A proline in a surface loop, with an aspartate close by on either side, marks this site on ThiS, a sulfur carrier protein from Pseudomonadota. The binder is a nanobody. Every structure and outcome here comes from a computer model, and none has been measured.

Target sequence: MRNTAETAAGHIRVNGEERPVDGPLTVADLVAALDMTQRRIAVEINGRIVARSGFAHSVIVPGDRVEIVVAVGGG

Starting nanobody: EVQLVESGGGLVQAGESLRLSCAASGSISGLLSMGWYRQPPGKQREGVAAISVLGLTTYAESVKGRFAISKANAKNTVYLQMNSLRPEDTAVYYCKVRTLSRSYWGQGTQVTVSS

The two are predicted to dock like this:
Amino acid sequence: MRNTAETAAGHIRVNGEERPVDGPLTVADLVAALDMTQRRIAVEINGRIVARSGFAHSVIVPGDRVEIVVAVGGG
Amino acid sequence: EVQLVESGGGLVQAGESLRLSCAASGSISGLLSMGWYRQPPGKQREGVAAISVLGLTTYAESVKGRFAISKANAKNTVYLQMNSLRPEDTAVYYCKVRTLSRSYWGQGTQVTVSS
């Protein structure tokens, strides 16, 4: 039973890879940590699109599946 | 390599305040959050407060309304303002930095609250 008043602990899956999480996390935080803030990307959480305008308000919790796809124009 | 330097601990009386600081030196790639944990005497280490790079905060229920976490982005420094301290807040307080790949821990600073 989860009764501790803790920062979120557990794992998320990002592009198929498990990552531990043990603190507060938004989509914007994850994108920044991956150095993708300036890239054109599409983000989905559990199969649902997250618009860039919602990155800062979209909280990622343990168990979430996050897909990040870089839009490659030309090249 | 990240080094964490904690400061601000000490001995205070119940009802008083302390402010802890933790400065992260070195190059930090993939920073996700910074925060504070504590280990009371004879107990397991427990989370106290954490803040993400963009400012999302979480708090242990036992400290909500009394403790406030903040950060200074330009200095990679996190602060914990501890108000209305109680004897049960007595613990070694540890700074923690979470990155994409690993966590970094400080050496801890003692906070002792006497009645």

Numbering is sequential along each chain, with no antibody scheme. At the start, the binder's CDR2 covers that proline, target P24, and hydrogen-bonds to D29 in the neighboring helix, while CDR3 forms salt bridges with target D22. Each mutant carries swaps in the binder and is compared with the parent, the best design so far.

What happens with T57L and T58A in CDR2, where T57 has no lasting target contact and T58 rests on target P24?

Prediction: The modelled interface improves, and this mutant becomes the parent. A58 still rests on P24, while L57 grazes target A5 and P24. A small nonpolar group may suit the proline ring, though either swap could be responsible.

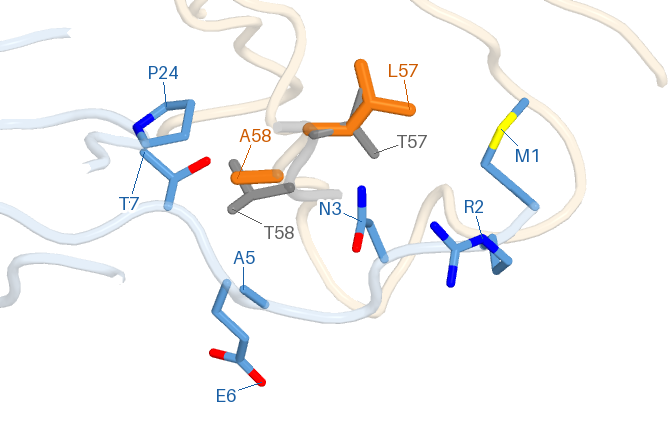
T57L and T58A near target A5, T7 and P24, with old side chains gray, new ones orange and target residues blue. The close-ups each come from a single predicted structure, whose polar contacts are dashed; the discussion ignores those that don't recur across predictions.

In CDR1, L32 lies against target L25 and A33, and in CDR2, A50 meets target P24. How do L32S and A50M fare together?

Prediction: The mutant ranks far worse and is dropped. The model cannot place it reliably, so its contacts are unknown. Serine plausibly gives up the leucine's hydrophobic contact, but the pair does not reveal what either swap does alone.

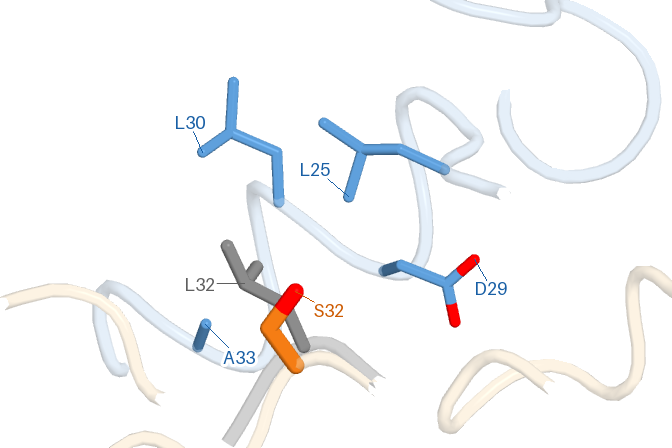
L32S, overlaid on the parent's pose, near target L25 and A33.

S52 touches target P24 and hydrogen-bonds to D29, while L54 leans on target A28 and D29 and bonds to D29 through its backbone. What do S52E and L54M do to this part of CDR2?

Prediction: The modelled interface deteriorates sharply, with no dependable binding geometry. Glutamate would bring a negative charge next to target D29, a likely source of repulsion, although the methionine may contribute.

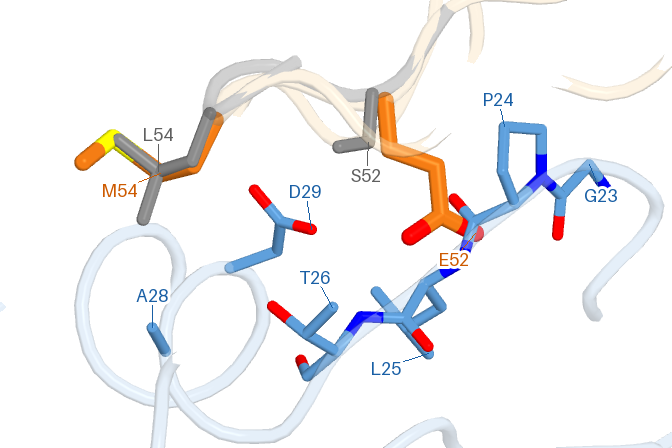
S52E and L54M, overlaid on the parent's pose, near target P24, A28 and D29.

What if that leucine beside target A28 and D29 changes alone, as L54H?

Prediction: The calculation favors this swap, and it is carried forward. H54 keeps the leucine's contacts and backbone bond and adds a side-chain hydrogen bond to D29. Binder S33 also settles against target P24. Histidine probably suits this spot because its ring can both cover the helix surface and donate a hydrogen bond to a carboxylate.

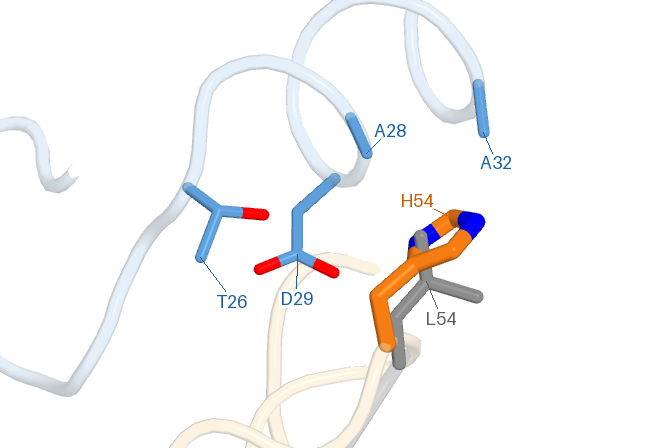
L54H beside target A28 and D29.

Does S52T, which keeps a hydroxyl and adds a methyl group, help where serine meets target P24 and D29?

Prediction: It is tolerated, ranking about level, so the parent stays. T52 keeps the D29 hydrogen bond and lies against target L25 and D29. Binder Y37 and K96 gain contacts with target D22, but binder L32 leaves L25, and S33 and A50 leave P24. The gains and losses seem to cancel.

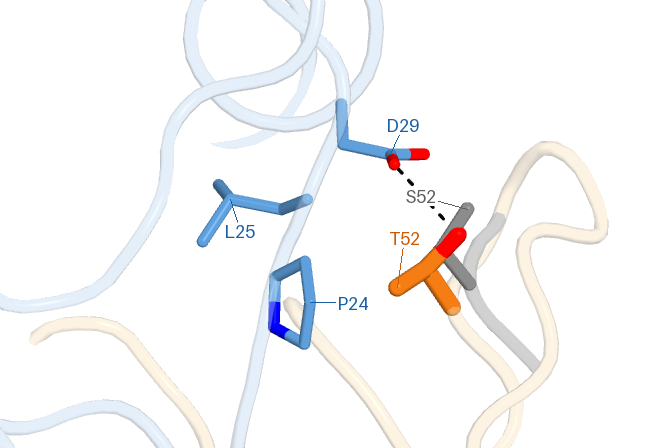
S52T among target P24, L25 and D29.

I51 in CDR2 only brushes target P24, whereas R98 in CDR3 lies on target P20 and forms a salt bridge with D22. What follows from I51G with R98Y?

Prediction: The mutant scores below the parent. G51 still brushes P24, and Y98 spreads along target P20 through G23, hydrogen-bonding to the P20 backbone. The wider contact may not repay the lost salt bridge, or glycine may loosen CDR2.

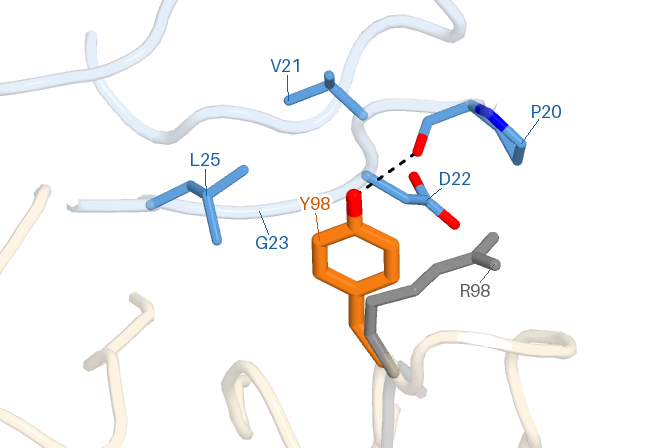
R98Y along target P20, V21, D22 and G23.

How does R98Q do alone, putting a neutral amide where arginine meets target P20 and D22?

Prediction: It is disfavored by the calculation. Q98 makes only faint contact with D22, and both the salt bridge and the P20 contact disappear. In this parent, arginine's charge and reach appear to matter.

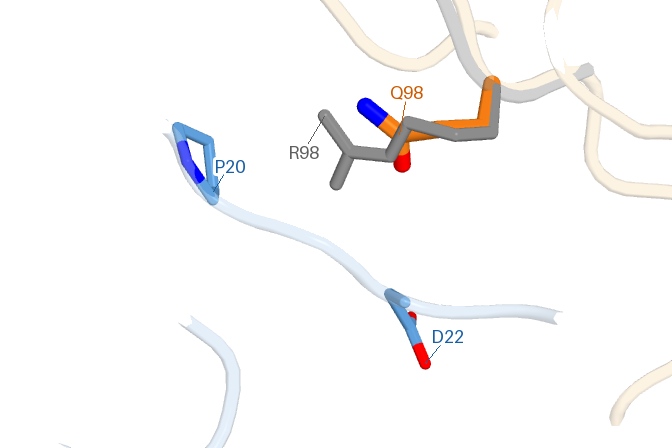
R98Q near target P20 and D22.

A58 in CDR2 now sits against target A5 and P24. What comes of the much larger side chain in A58Y?

Prediction: The ranking is essentially unchanged, and alanine stays. Y58 lies against target E6 and T7 instead, apparently exchanging one patch for another of similar worth.

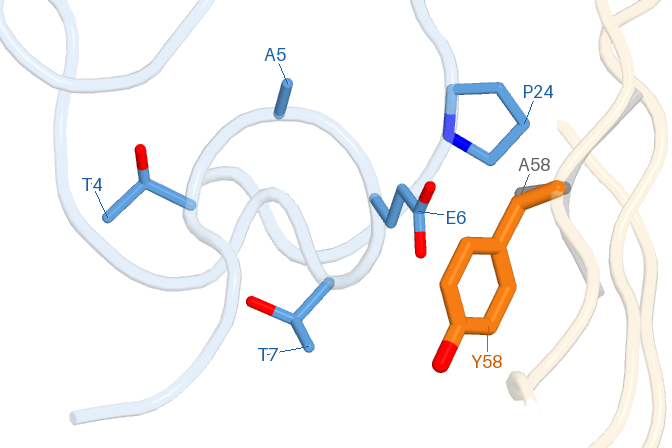
A58Y near target A5, E6, T7 and P24.

H54 hydrogen-bonds to target D29, and its CDR2 neighbor L56 nestles among target P24, L25, T26 and V59. What is the effect of H54N with L56I?

Prediction: The pair is predicted to be severely damaging, and no trustworthy pose emerges. Asparagine lacks the ring's surface, and isoleucine branches closer to the backbone than leucine. Either change could spoil a close fit.

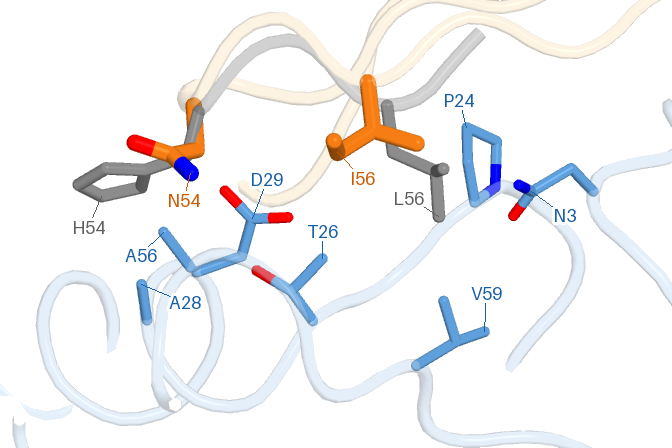
H54N and L56I near target P24, T26, D29 and V59.

Suppose H54F and R98I put hydrophobic side chains where histidine bonds to target D29 and arginine pairs with target D22. How does the interface respond?

Prediction: The modelled interface deteriorates. F54 keeps the backbone bond and extends to target A32, but loses the side-chain hydrogen bond. I98 touches D22 with no charge to offer. Both aspartates lose a polar partner, which probably outweighs the added nonpolar contact.

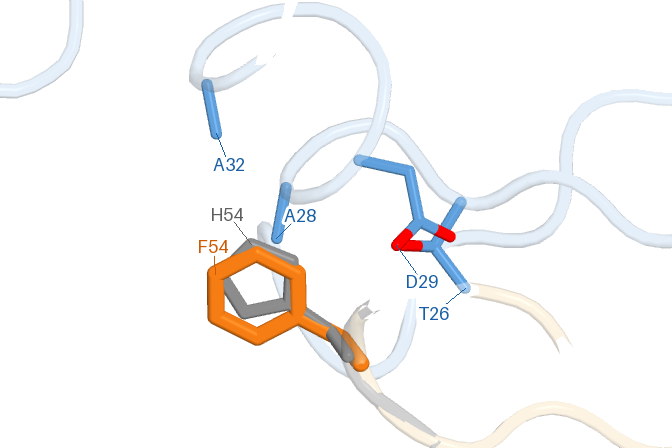
H54F beside target A28, D29 and A32.

What about I51F and L56V, enlarging a residue that skims target P24 and shortening the one set among target P24, L25, T26 and V59?

Prediction: This mutant scores far below the parent, and its placement is uncertain. Valine may fall short of the surface that leucine covers, or phenylalanine may distort CDR2.

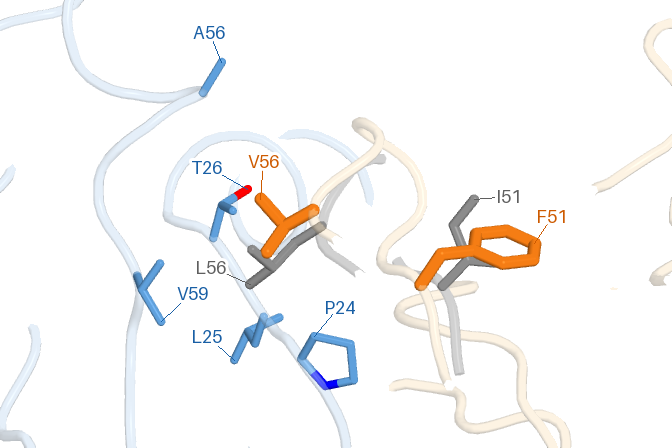
I51F and L56V near target P24, T26 and V59.

Binder A50 and L56 both touch target P24. What if both grow, through A50L and L56F?

Prediction: The calculation strongly disfavors the pair and finds no reliable arrangement. Crowding around the proline is one possibility. Every mutant that replaces L56 has fared very badly, suggesting that its shape matters, but each also carries another swap.

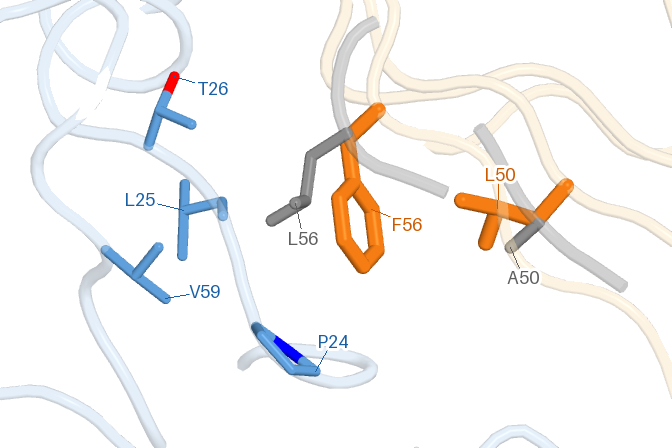
A50L and L56F around target P24, L25, T26 and V59.

S33 in CDR1 and A50 in CDR2 each rest on target P24. Where do S33T and A50M leave the design?

Prediction: The mutant scores above the parent and replaces it. The pose shifts, with M50 covering target G23 and P24 while T33 only skirts D22 and L25. Binder Y37 and K96 gain contacts with target D22, and A58 reaches target T7, while S52 leaves P24 and L56 leaves V59. Flexible, unbranched methionine may mold itself to the loop. Its presence here also casts suspicion on L32S in the earlier pairing.

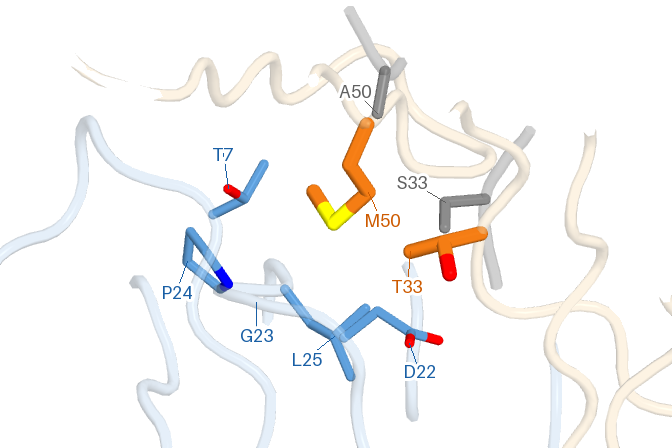
S33T and A50M near target D22, G23 and P24.

In this new parent, S52 hydrogen-bonds to target D29, and R98 contacts target P20 and pairs with D22. How do S52T and R98Q behave in combination?

Prediction: They are tolerated, with no clear change in rank, and are not kept. T52 holds the D29 bond and adds contact with target L25, while Q98 touches P20 without a salt bridge. A new hydrogen bond from binder T33 to D22 may help offset that loss.

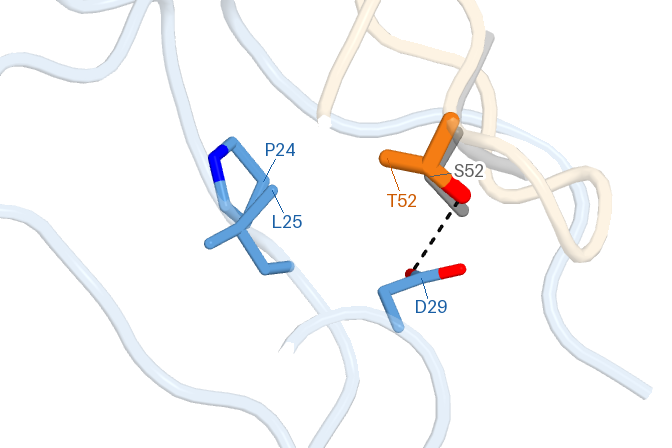
S52T beside target P24, L25 and D29.

H54 lies on target A28 and hydrogen-bonds to the negatively charged D29. What does the positive charge of H54R bring?

Prediction: The mutant ranks worse. R54 keeps the surface contacts and backbone bond, but its side chain forms neither a hydrogen bond nor a salt bridge with D29. Placing a donor precisely seems to count for more here than opposite charge.

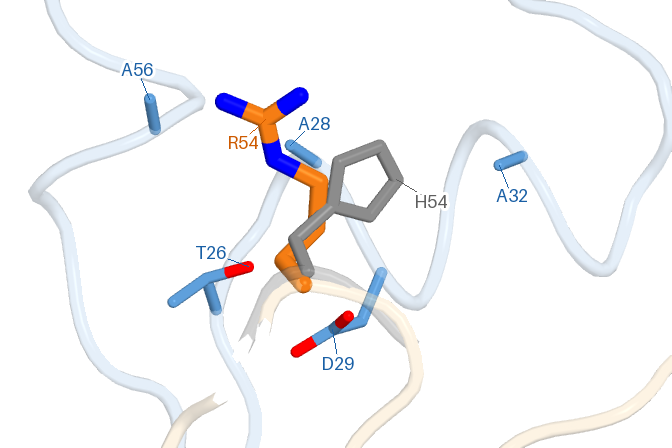
H54R near target A28, D29 and A32.

G30 and L31 in CDR1 make only glancing contact with target A33. What happens with G30N and L31N?

Prediction: The modelled interface deteriorates greatly. N30 now rests on A33 and N31 still grazes it, so the contacts do not explain the drop. The loop's shape may depend on glycine's flexibility or leucine's hydrophobic bulk.

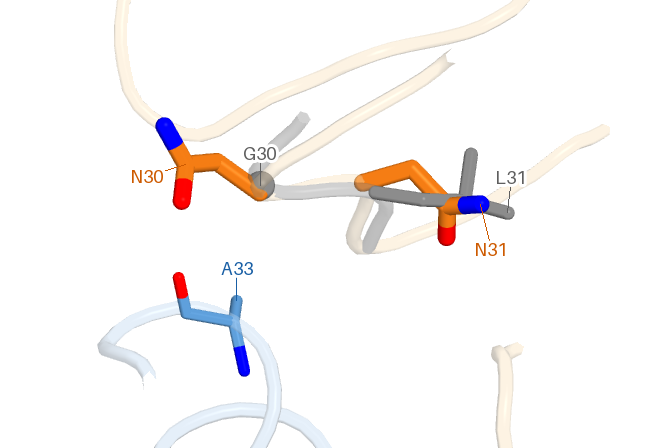
G30N and L31N beside target A33.

M50 spans target G23 and P24. What does the reversal M50A do while binder T33 stays in place?

Prediction: It scores far below the parent. A50 touches P24 but not G23, binder Y37 loses its hydrogen bond to target D22, and A58 leaves target T7. Binder T33 moves onto G23 and P24, evidently without making up the difference. This single swap shows that the parent's ranking depends on methionine, probably through its reach across the loop.

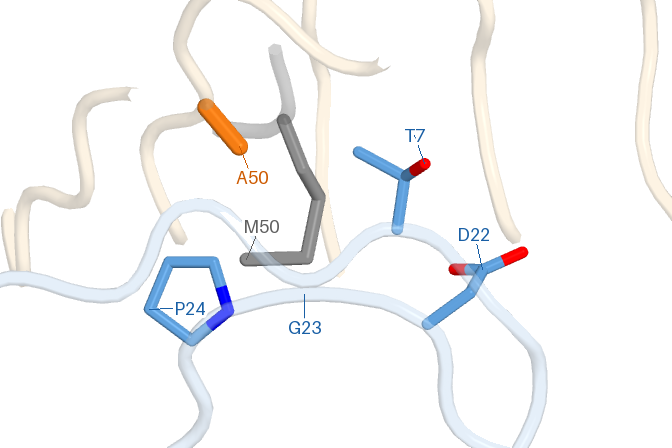
M50A near target D22, G23 and P24.

L31 lightly touches target A33, and Y59 in CDR2 forms backbone-to-backbone hydrogen bonds with target A5 and T7. How do L31F and Y59D fare?

Prediction: The pair is predicted to be damaging, and the parent stands. F31 remains at the margin, D59 has no lasting target contact, and binder M50 slips off target P24. Although the lost hydrogen bonds belong to the backbone, the tyrosine side chain may help hold that backbone in position.

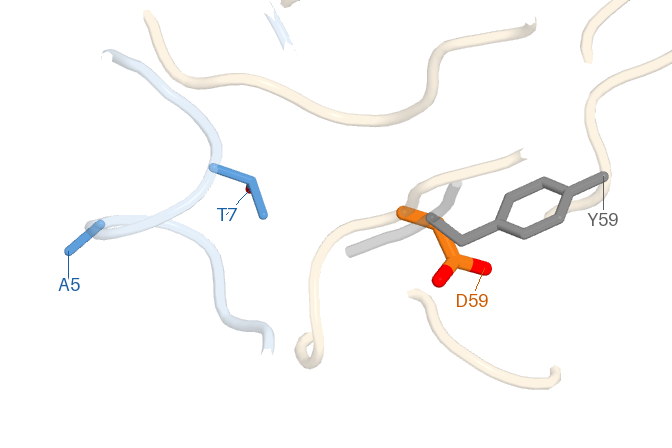
Y59D near target A5 and T7.

The best design overall carries S33T, A50M, L54H, T57L and T58A. It ranks far better than the starting nanobody, and its interface is predicted with confidence.

Final nanobody: EVQLVESGGGLVQAGESLRLSCAASGSISGLLTMGWYRQPPGKQREGVAMISVHGLLAYAESVKGRFAISKANAKNTVYLQMNSLRPEDTAVYYCKVRTLSRSYWGQGTQVTVSS

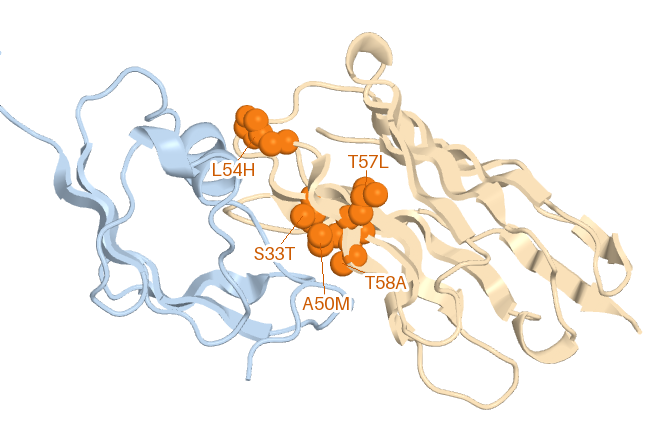
The final complex, with the target pale blue, the binder pale orange and side chains that differ from the start as orange spheres.

The predictions favor a binder that covers target G23 and P24 with well-fitted nonpolar side chains. Methionine at binder position 50 has the most direct support, and leucine at 56 is supported by paired swaps only. Binder L32 and L100 extend the nonpolar contact to the helix around target A33. Position 58 accepts alanine or tyrosine, while the backbone of binder Y59 holds target A5 and T7.

The flanking aspartates call for polar partners. For target D29, the calculation favors serine or threonine at binder position 52, backbone hydrogen bonds from 53 and 54, and histidine at 54 over leucine or arginine. Target D22 is met by binder Y37, K96 and R98, with arginine the safer choice at 98 even though glutamine is tolerated in one combination.

On the binder, the predictions argue against shrinking M50 and, less certainly because the swaps come in pairs, against an acid at 52 or 59, serine at 32, asparagines at 30 and 31, or reshaping L56.